Shaping a minibinder against lachrymatory-factor synthase

A tyrosine, flanked in its helix by serines and an aspartate, stood out on the surface of lachrymatory-factor synthase, the plant enzyme known for making the tear-inducing vapor of cut onions.

The target sequence was: MAEETQFKWEGKATAELKSTKPDQVWPFLEDFCSLHKWMPSLDTCYQVEGVKGQPGLIRYCSSTAASPDNPDQTTVNWVKEKLLTIDPINHCFSYEVLDNNMGFNSYVTTFKVIPINGGGCLIQWSFVCDPVQGWRYEDLASYIDSSLQFMAKKMEETLQHAI

The starting binder, 80 residues long, was: MKKYLLLFYFFGGFFLPPNKPVLLSRKNKSIFLEKRKDEDGDPYVYYEYEENGEKKEGSIPQDDIFENPKEFQKFIKEKL

In silico complex, binder last:
């Protein structure tokens, strides 16, 4: 039997912010073109089209990395991402990758902020995409999970130092 | 082989696969890299290389790599 219809990758990562309410975190995530504040590996993140806070907003993100085959050579990894849905009442948004040079195809992410009884919240990062050539699923899943944990930590630290 | 090396540079970071050690080599130099967890379960990268005939080793927390990934990339580049 052909296995082509089973070759989507899907996953979900979750980070807990124990003393931070959804309304405190959501503005950080809602600001679609400021992702580099939470992911220092990004060199750039800026709007290229659309209206802030509205579906159809497109961001360009990039980073420069050294090539392991030739450390004197650098490459620019880049992606354009389009906001598909945004729901500030339920603290949920989704986006798709329009174009990139990293091999992502049919990639969609959903972020959701969920309240926790007794205070705090969860951030969920769900994704679906075609398999990335040259990668294992665990490589992508581990990267997303580790990135989300770091972002959540940065967001909590930022809120705890705010006056 | 080359596609495994590309896995370490997506999204502008240098990230190791979760379950495999990595040996990066260029010319006559190499650096061994392995993702590990400390006694609290926090991830870190162990590294090992040879300099002037001596084995050198160390570690860096994964959060420190995420905080400043270019510094770790520069370190790897300098050892190769």
């Amino acid at each position: 039997m052909a296995e082509e219809t089973q070759f989507k990758w899907e996953g979900k990562a979750t980070a807990e912010l124990k003393s931070t309410k959804p309304d405190q975190v959501w503005p950080f995530l809602e600001d679609f073109c400021s992702l580099h504040k939470w992911m220092p590996s990004l060199d750039t993140c800026y709007q290229v089209e659309g209206v802030k806070g509205q579906p159809g907003l497109i961001r360009y993100c990039s980073s420069t990395a050294a090539s392991p085959d030739n450390p004197d050579q650098t490459t620019v990894n880049w992606v354009k991402e389009k906001l598909l849905t945004i729901d500030p009442i339920n603290h949920c948004f989704s986006y798709e990758v329009l174009d990139n040079n990293m091999g992502f195809n049919s990639y969609v992410t959903t972020f959701k902020v969920i309240p926790i009884n007794g205070g705090g919240c969860l951030i969920q990062w769900s994704f679906v995409c075609d398999p990335v050539q040259g990668w294992r699923y665990e490589d992508l899943a581990s990267y997303i999970d580790s990135s989300l944990q770091f972002m959540a930590k940065k967001m909590e630290e930022t809120l705890q130092h705010a006056i | 082989m080359k596609k495994y090396l590309l896995l370490f540079y997506f999204f502008g970071g240098f990230f190791l696969p979760p379950n495999k050690p990595v040996l990066l080599s260029r010319k006559n130099k190499s650096i061994f890299l392995e993702k590990r967890k400390d006694e609290d379960g926090d991830p870190y990268v162990y590294y090992e290389y040879e300099e002037n005939g001596e084995k050198k080793e160390g570690s860096i927390p994964q959060d420190d790599i995420f905080e400043n990934p270019k510094e770790f990339q520069k370190f790897i580049k300098e050892k190769l």

Nothing was measured in a laboratory: every structure and every effect came from computational prediction. Each design carried substitutions in the binder and was compared with the best so far, called the reference. The starting binder, which could not be placed reliably on the target, was the first reference.

When it came to p.Lys77Arg, predicted binding stayed about where it was. The substitution preserved a positive charge in the binder's second helix, and neither version had a dependable placement. It was not kept.

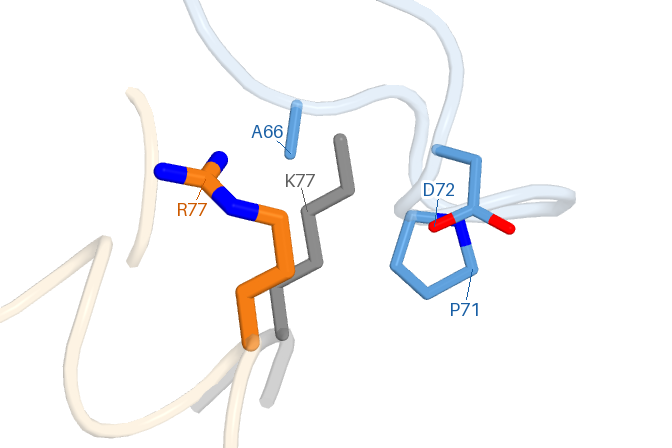
The p.Lys77Arg substitution, with the old side chain gray, the new one orange, and target Ala66, Pro71 and Asp72 blue. Dashes in these pictures mark polar contacts in a single prediction; some don't hold up in repeat predictions, and the text doesn't count them.

For p.Leu5Ile, p.Gly12Ala and p.Phe66Tyr together, predicted binding was lower. Two loop residues changed and a ring in the first helix gained a hydroxyl, but there were no trustworthy contacts to explain the loss.

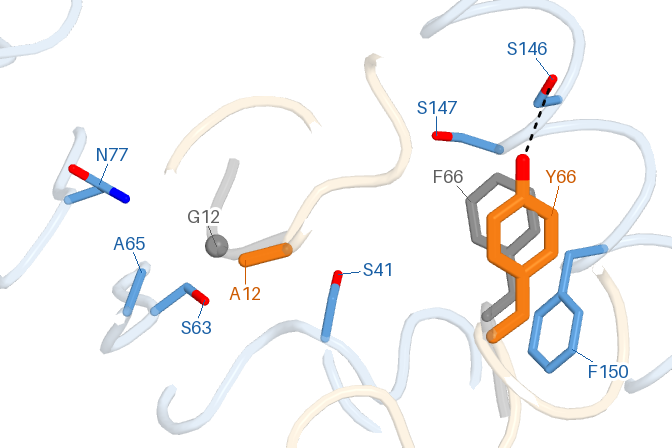
The p.Phe66Tyr and p.Gly12Ala substitutions with target Ser41, Ser63, Ser147 and Phe150.

The prediction for p.Tyr9Ala, p.Gly12Tyr and p.Asp63Ile was impaired binding. This design moved aromatic bulk along the loop and removed a charge from the first helix. Its placement remained uncertain, as did the cause.

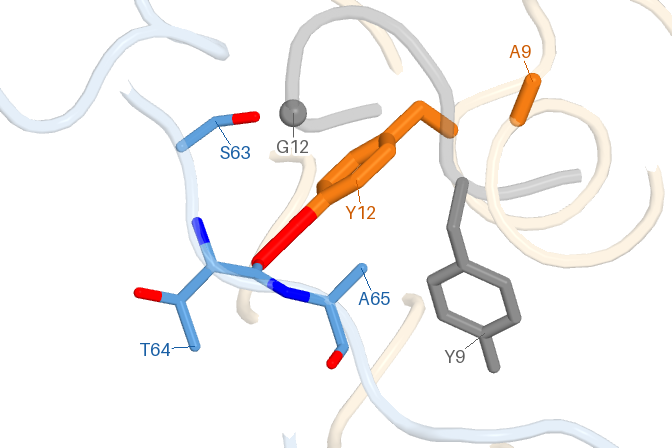
The p.Gly12Tyr and p.Tyr9Ala substitutions near target Ser63, Thr64 and Ala65, with the old binder laid onto the new pose.

Against the reference, the design with p.Gln62Lys and p.Gln73Tyr was expected to bind more weakly. Each helix lost a glutamine, again with no reliable interface to interpret. The starting binder remained the reference.

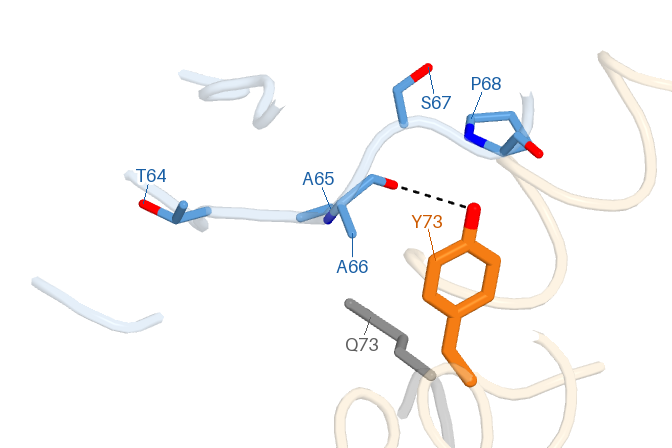
The p.Gln73Tyr substitution beside target Thr64 through Pro68.

Now, with p.Arg26His, predicted binding got better. The binder took up a definite position, in which His26, on its first strand, rested against target Pro71 and hydrogen-bonded to target Asp72. A compact ring able to both cover proline and donate a hydrogen bond plausibly suited this loop better than a long, flexible arginine. This design became the reference.

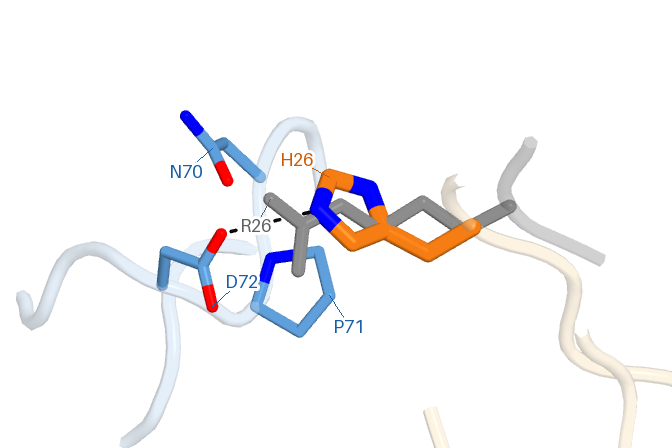
The p.Arg26His substitution with target Asn70, Pro71 and Asp72.

For p.Gln73Arg, computed binding was far lower. The glutamine, in the second helix, had only grazed target Thr64, Ala65 and Ala66, yet with arginine the binder lost its reliable placement. Extra length or positive charge may have been unwelcome there.

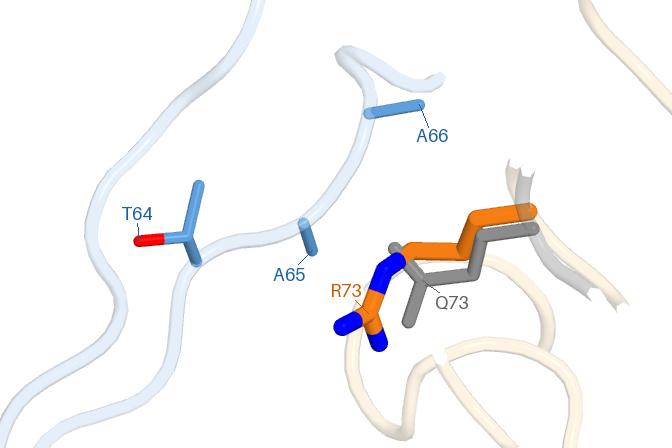
The p.Gln73Arg substitution with target Thr64, Ala65 and Ala66.

Modelling p.Phe10Met, p.Gly12Thr and p.Gly13His gave severely impaired binding. In the reference loop, Phe10 had lain against target Trp135 and Tyr143, the Gly12 backbone had hydrogen-bonded to target Ser63, and Gly13 had brushed target Ser41. No dependable arrangement survived. Glycine permits turns that other residues resist, though this design alone could not assign the blame.

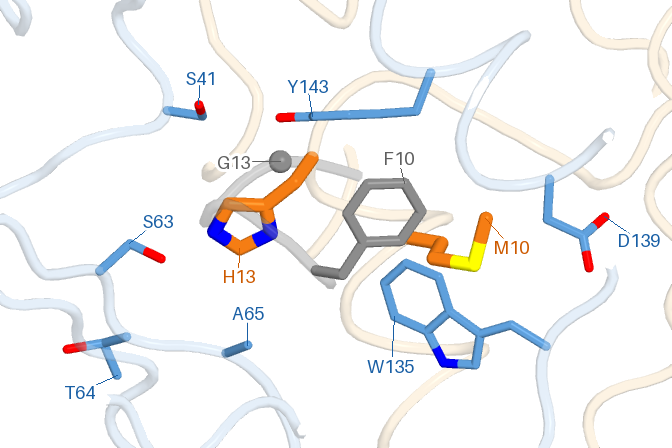
The p.Phe10Met and p.Gly13His substitutions laid onto the earlier pose, with target Ser41, Trp135 and Tyr143.

Beside the reference, the p.Leu5Thr and p.Gln62Leu design was predicted to bind more weakly. Binder loop position 5 still met target Pro68, but Leu62, in the first helix, could not reproduce glutamine's hydrogen bond to target Ser146. The binder also lost the bond from its Gly12 to target Ser63, and new contacts elsewhere apparently did not compensate.

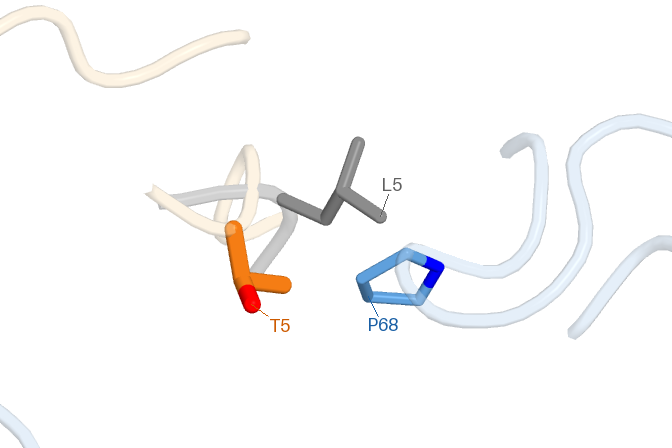
The p.Leu5Thr substitution beside target Pro68.

When it came to p.Phe11Ala, modelled binding stayed roughly the same. In the binder's loop, alanine still touched target Tyr143 and added a backbone hydrogen bond to target Ser41, perhaps offsetting the missing ring. The reference kept its phenylalanine.

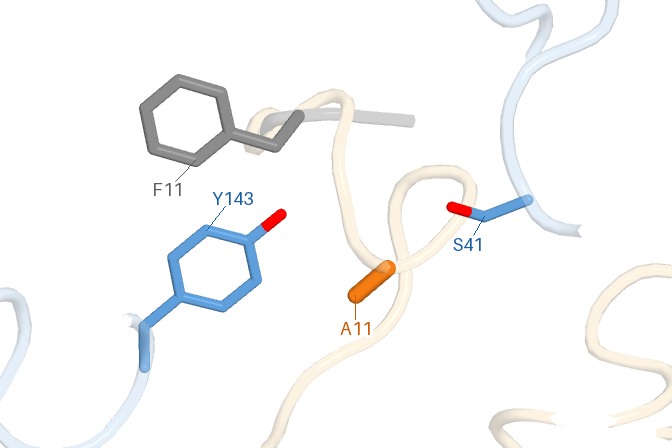
The p.Phe11Ala substitution with target Ser41 and Tyr143, the old binder laid onto the new pose.

For p.Tyr9Leu with p.Pro17Phe, predicted binding was lower. Binder Tyr9 had covered target Ala65 and Ala66 and made a backbone hydrogen bond to target Asn77, whereas leucine lay against target Ser63 and Asn77. Binder loop position 17 lost its light touch on target Arg136 and Asp139. The whole binder shifted, and its Leu6 and Leu7 lost contacts too.

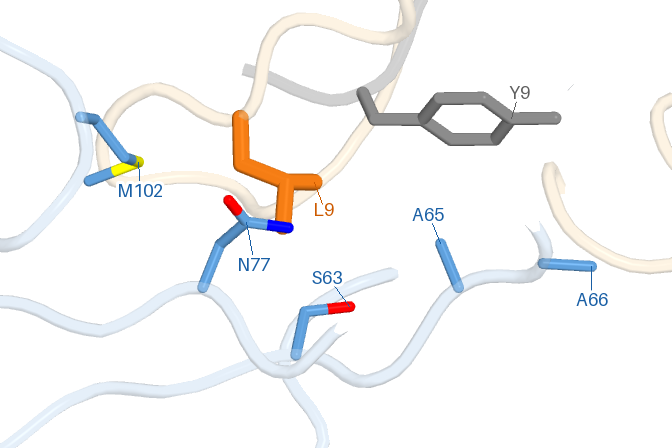
The p.Tyr9Leu substitution with target Ser63, Ala65, Ala66 and Asn77.

The prediction for p.Phe10Met alone was essentially unaltered binding, and it was not kept. The side chain traded target Trp135 and Tyr143 for target Met102 and Phe104, one hydrophobic patch for another. This suggested that the earlier collapse with Met10 had involved the glycine substitutions.

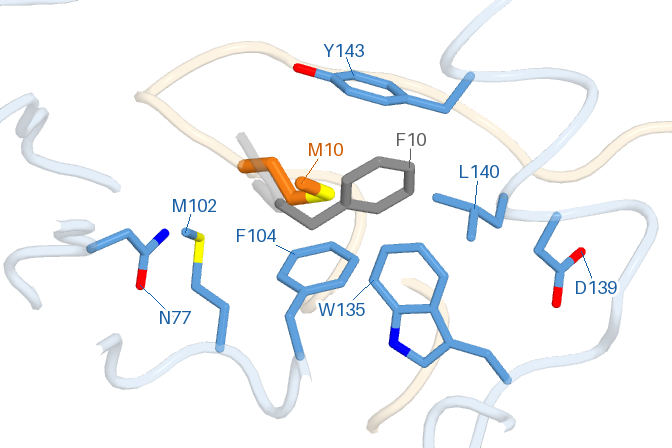
The p.Phe10Met substitution among target Met102, Phe104, Trp135 and Tyr143.

Compared with the reference, the design carrying p.Tyr9Leu, p.Gly12Tyr and p.Pro17Glu was expected to bind far more weakly. It could no longer be placed with confidence. A bulky ring replaced the glycine that had bonded to target Ser63, and an acid replaced the proline near target Asp139; either could have unsettled the loop.

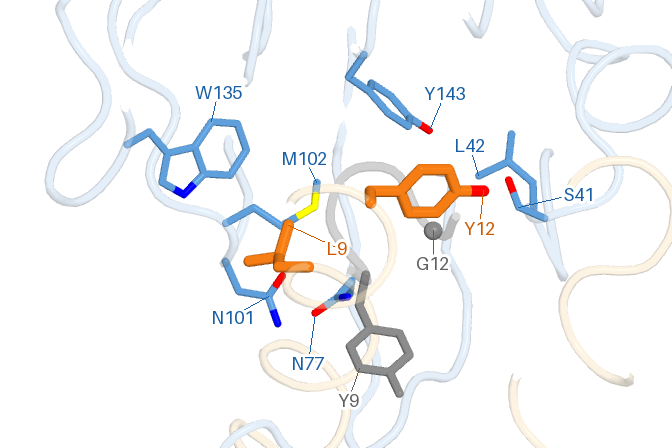
The p.Gly12Tyr and p.Tyr9Leu substitutions laid onto the earlier pose, with target Ser41, Asn77, Trp135 and Tyr143.

With p.Lys3Glu, p.Gly12Pro and p.His26Tyr, predicted binding got worse. Binder Glu3 scarcely reached target Gly134, where lysine had rested. Binder Pro12, lacking a backbone amide hydrogen, lost the bond to target Ser63. Binder Tyr26 stayed on target Pro71 but bonded to target Asn70 instead of Asp72. Their separate costs were unknown.

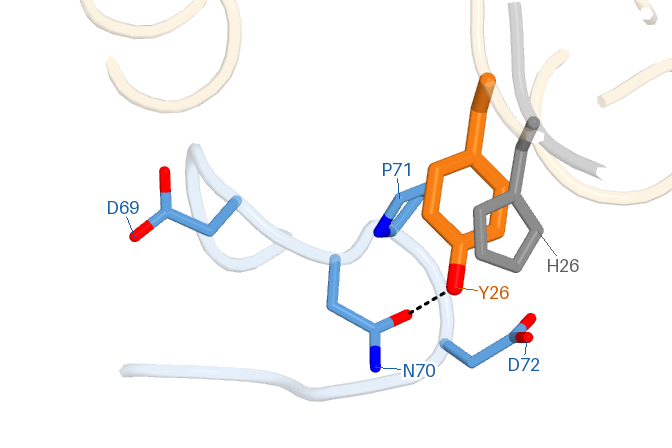
The p.His26Tyr substitution beside target Asp69 through Asp72.

For p.Tyr9Leu alone, computed binding was about steady, and the reference stood. Leucine gave up target Ala65 and Ala66 and only skimmed target Asn77. The bond from binder Gly12 to target Ser63 vanished too, so it seemed dispensable. The earlier losses with Leu9 therefore probably depended on the accompanying substitutions at binder positions 12 and 17.

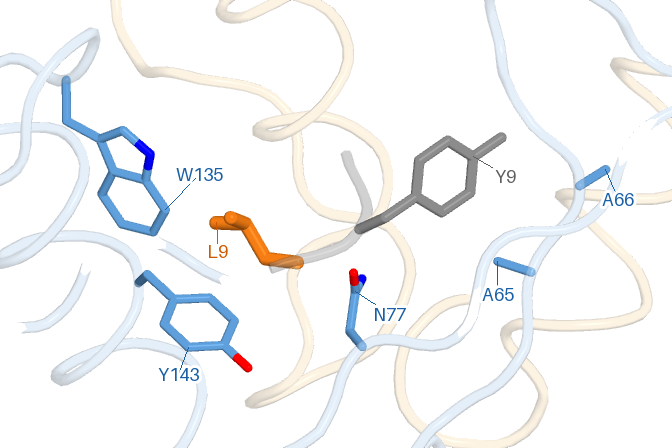
The p.Tyr9Leu substitution with target Ala65, Ala66, Asn77 and Tyr143.

Modelling p.Phe15Tyr with p.Lys20Arg gave improved binding. Binder Tyr15 kept the ring's contacts with target Ser142, Tyr143 and Ser146 and added hydrogen bonds to both serines. Binder Lys20 had hardly reached target Arg136; arginine lay against it, despite their like charges, and formed a salt bridge with target Asp139. Either loop substitution could have helped by finding polar partners, and both entered the new reference.

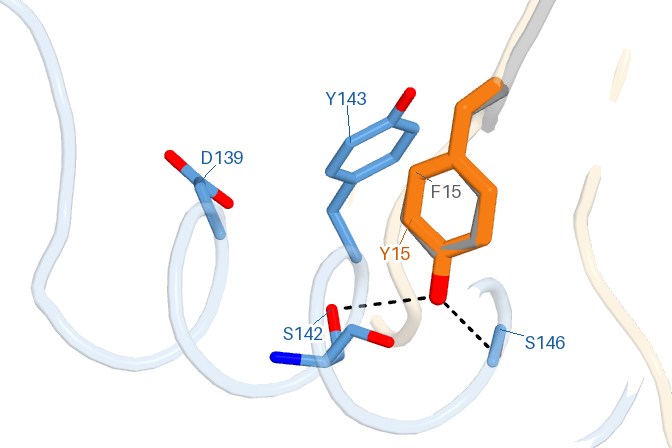
The p.Phe15Tyr substitution with target Asp139, Ser142, Tyr143 and Ser146.

Against that reference, the design with p.Leu7Ile, p.Asn68His and p.Gln73Glu was predicted to bind more tightly. Binder loop position 7 lost contact with target Pro68, while binder loop position 68 had no stable partner before or after. Binder Glu73 kept the hydrogen bond to the backbone of target Ala66 but no longer leaned on target Ala65. These contacts did not explain the gain. All three substitutions were carried forward.

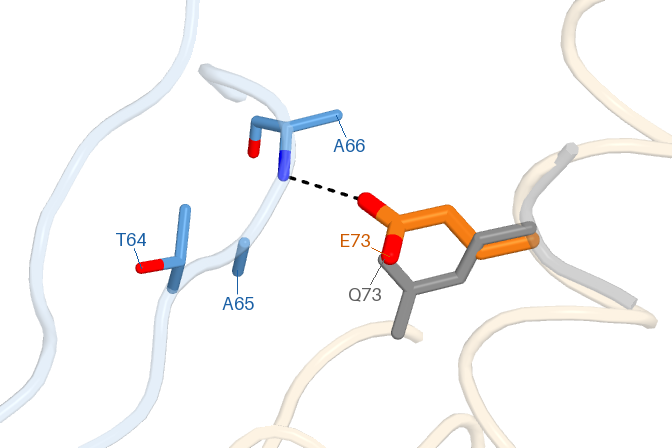
The p.Gln73Glu substitution with target Thr64, Ala65 and Ala66.

When it came to p.Lys35Ser and p.Lys55Ile, predicted binding got better. These positions, on the binder's second and fourth strands, made no lasting target contact in either form. Elsewhere, binder Tyr9 replaced binder Phe10 against target Tyr143, and binder Phe11 reached target Leu35. The effect was presumably indirect, through the fold or the reduced positive charge. This design became the reference.

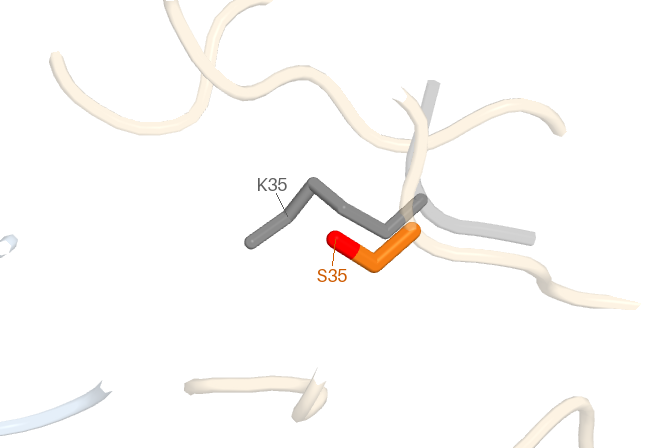
The p.Lys35Ser substitution, with no target residue close enough to be drawn.

For p.Pro17Lys, p.Arg20Trp and p.His26Leu, predicted binding was far lower. The design removed the proline resting on target Asp139, the arginine paired with that same acid, and the histidine bonded to target Asp72. It had no reliable placement, possibly because separate anchors were lost at once, and was set aside.

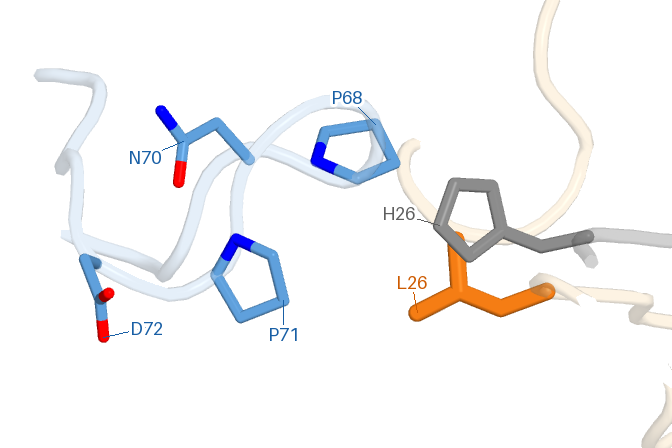
The p.His26Leu substitution with target Pro68, Asn70, Pro71 and Asp72.

The best design overall thus carried p.Leu7Ile, p.Phe15Tyr, p.Lys20Arg, p.Arg26His, p.Lys35Ser, p.Lys55Ile, p.Asn68His and p.Gln73Glu. It had a confidently modelled interface and was predicted to bind far better than the start.

Its sequence was: MKKYLLIFYFFGGFYLPPNRPVLLSHKNKSIFLESRKDEDGDPYVYYEYEENGEIKEGSIPQDDIFEHPKEFEKFIKEKL

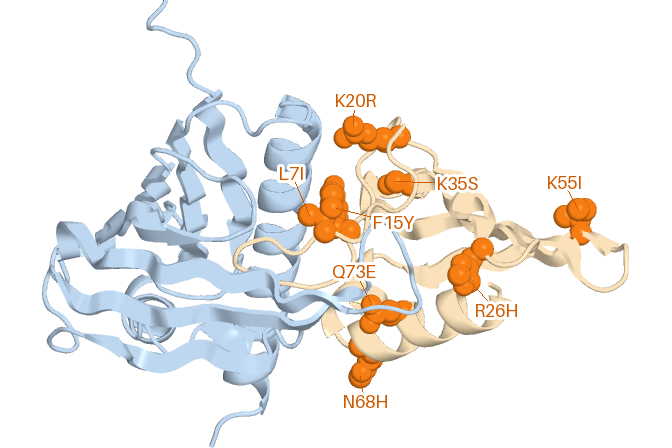
The whole final complex, with the target pale blue, the binder pale orange, and side chains that differ from the start as orange spheres.

The predictions favored a hydrophobic binder loop around the target's helical tyrosine, Tyr143. Binder Tyr9, Phe11 and Tyr15 met that ring, as did Phe66 from the first helix, while binder Ile7 ended up against target Trp135 and binder Phe10 against target Val79, Phe104 and Tyr107. Binder positions 9, 10 and 11 each tolerated a nonaromatic, nonpolar replacement, though without gain.

Around this center, they favored matched polar groups. The clearest case was histidine at binder position 26, facing target Pro71 and Asp72. A hydroxyl-bearing ring at 15 for target Ser142 and an arginine at 20 for target Asp139 were supported as a pair. Binder Lys27, Asp63, Glu67 and Lys70 formed salt bridges with target Asp72, Lys153, Lys154 and Asp43, respectively, though none was tested alone.

The predictions disfavored arginine at binder position 73, where glutamine or glutamate could bond to the target backbone. They also disfavored every design that replaced binder Gly12, Pro17 or His26. Those replacements always came with others, but the prudent reading was to preserve the flexible glycine, the rigid proline and the hydrogen-bonding histidine.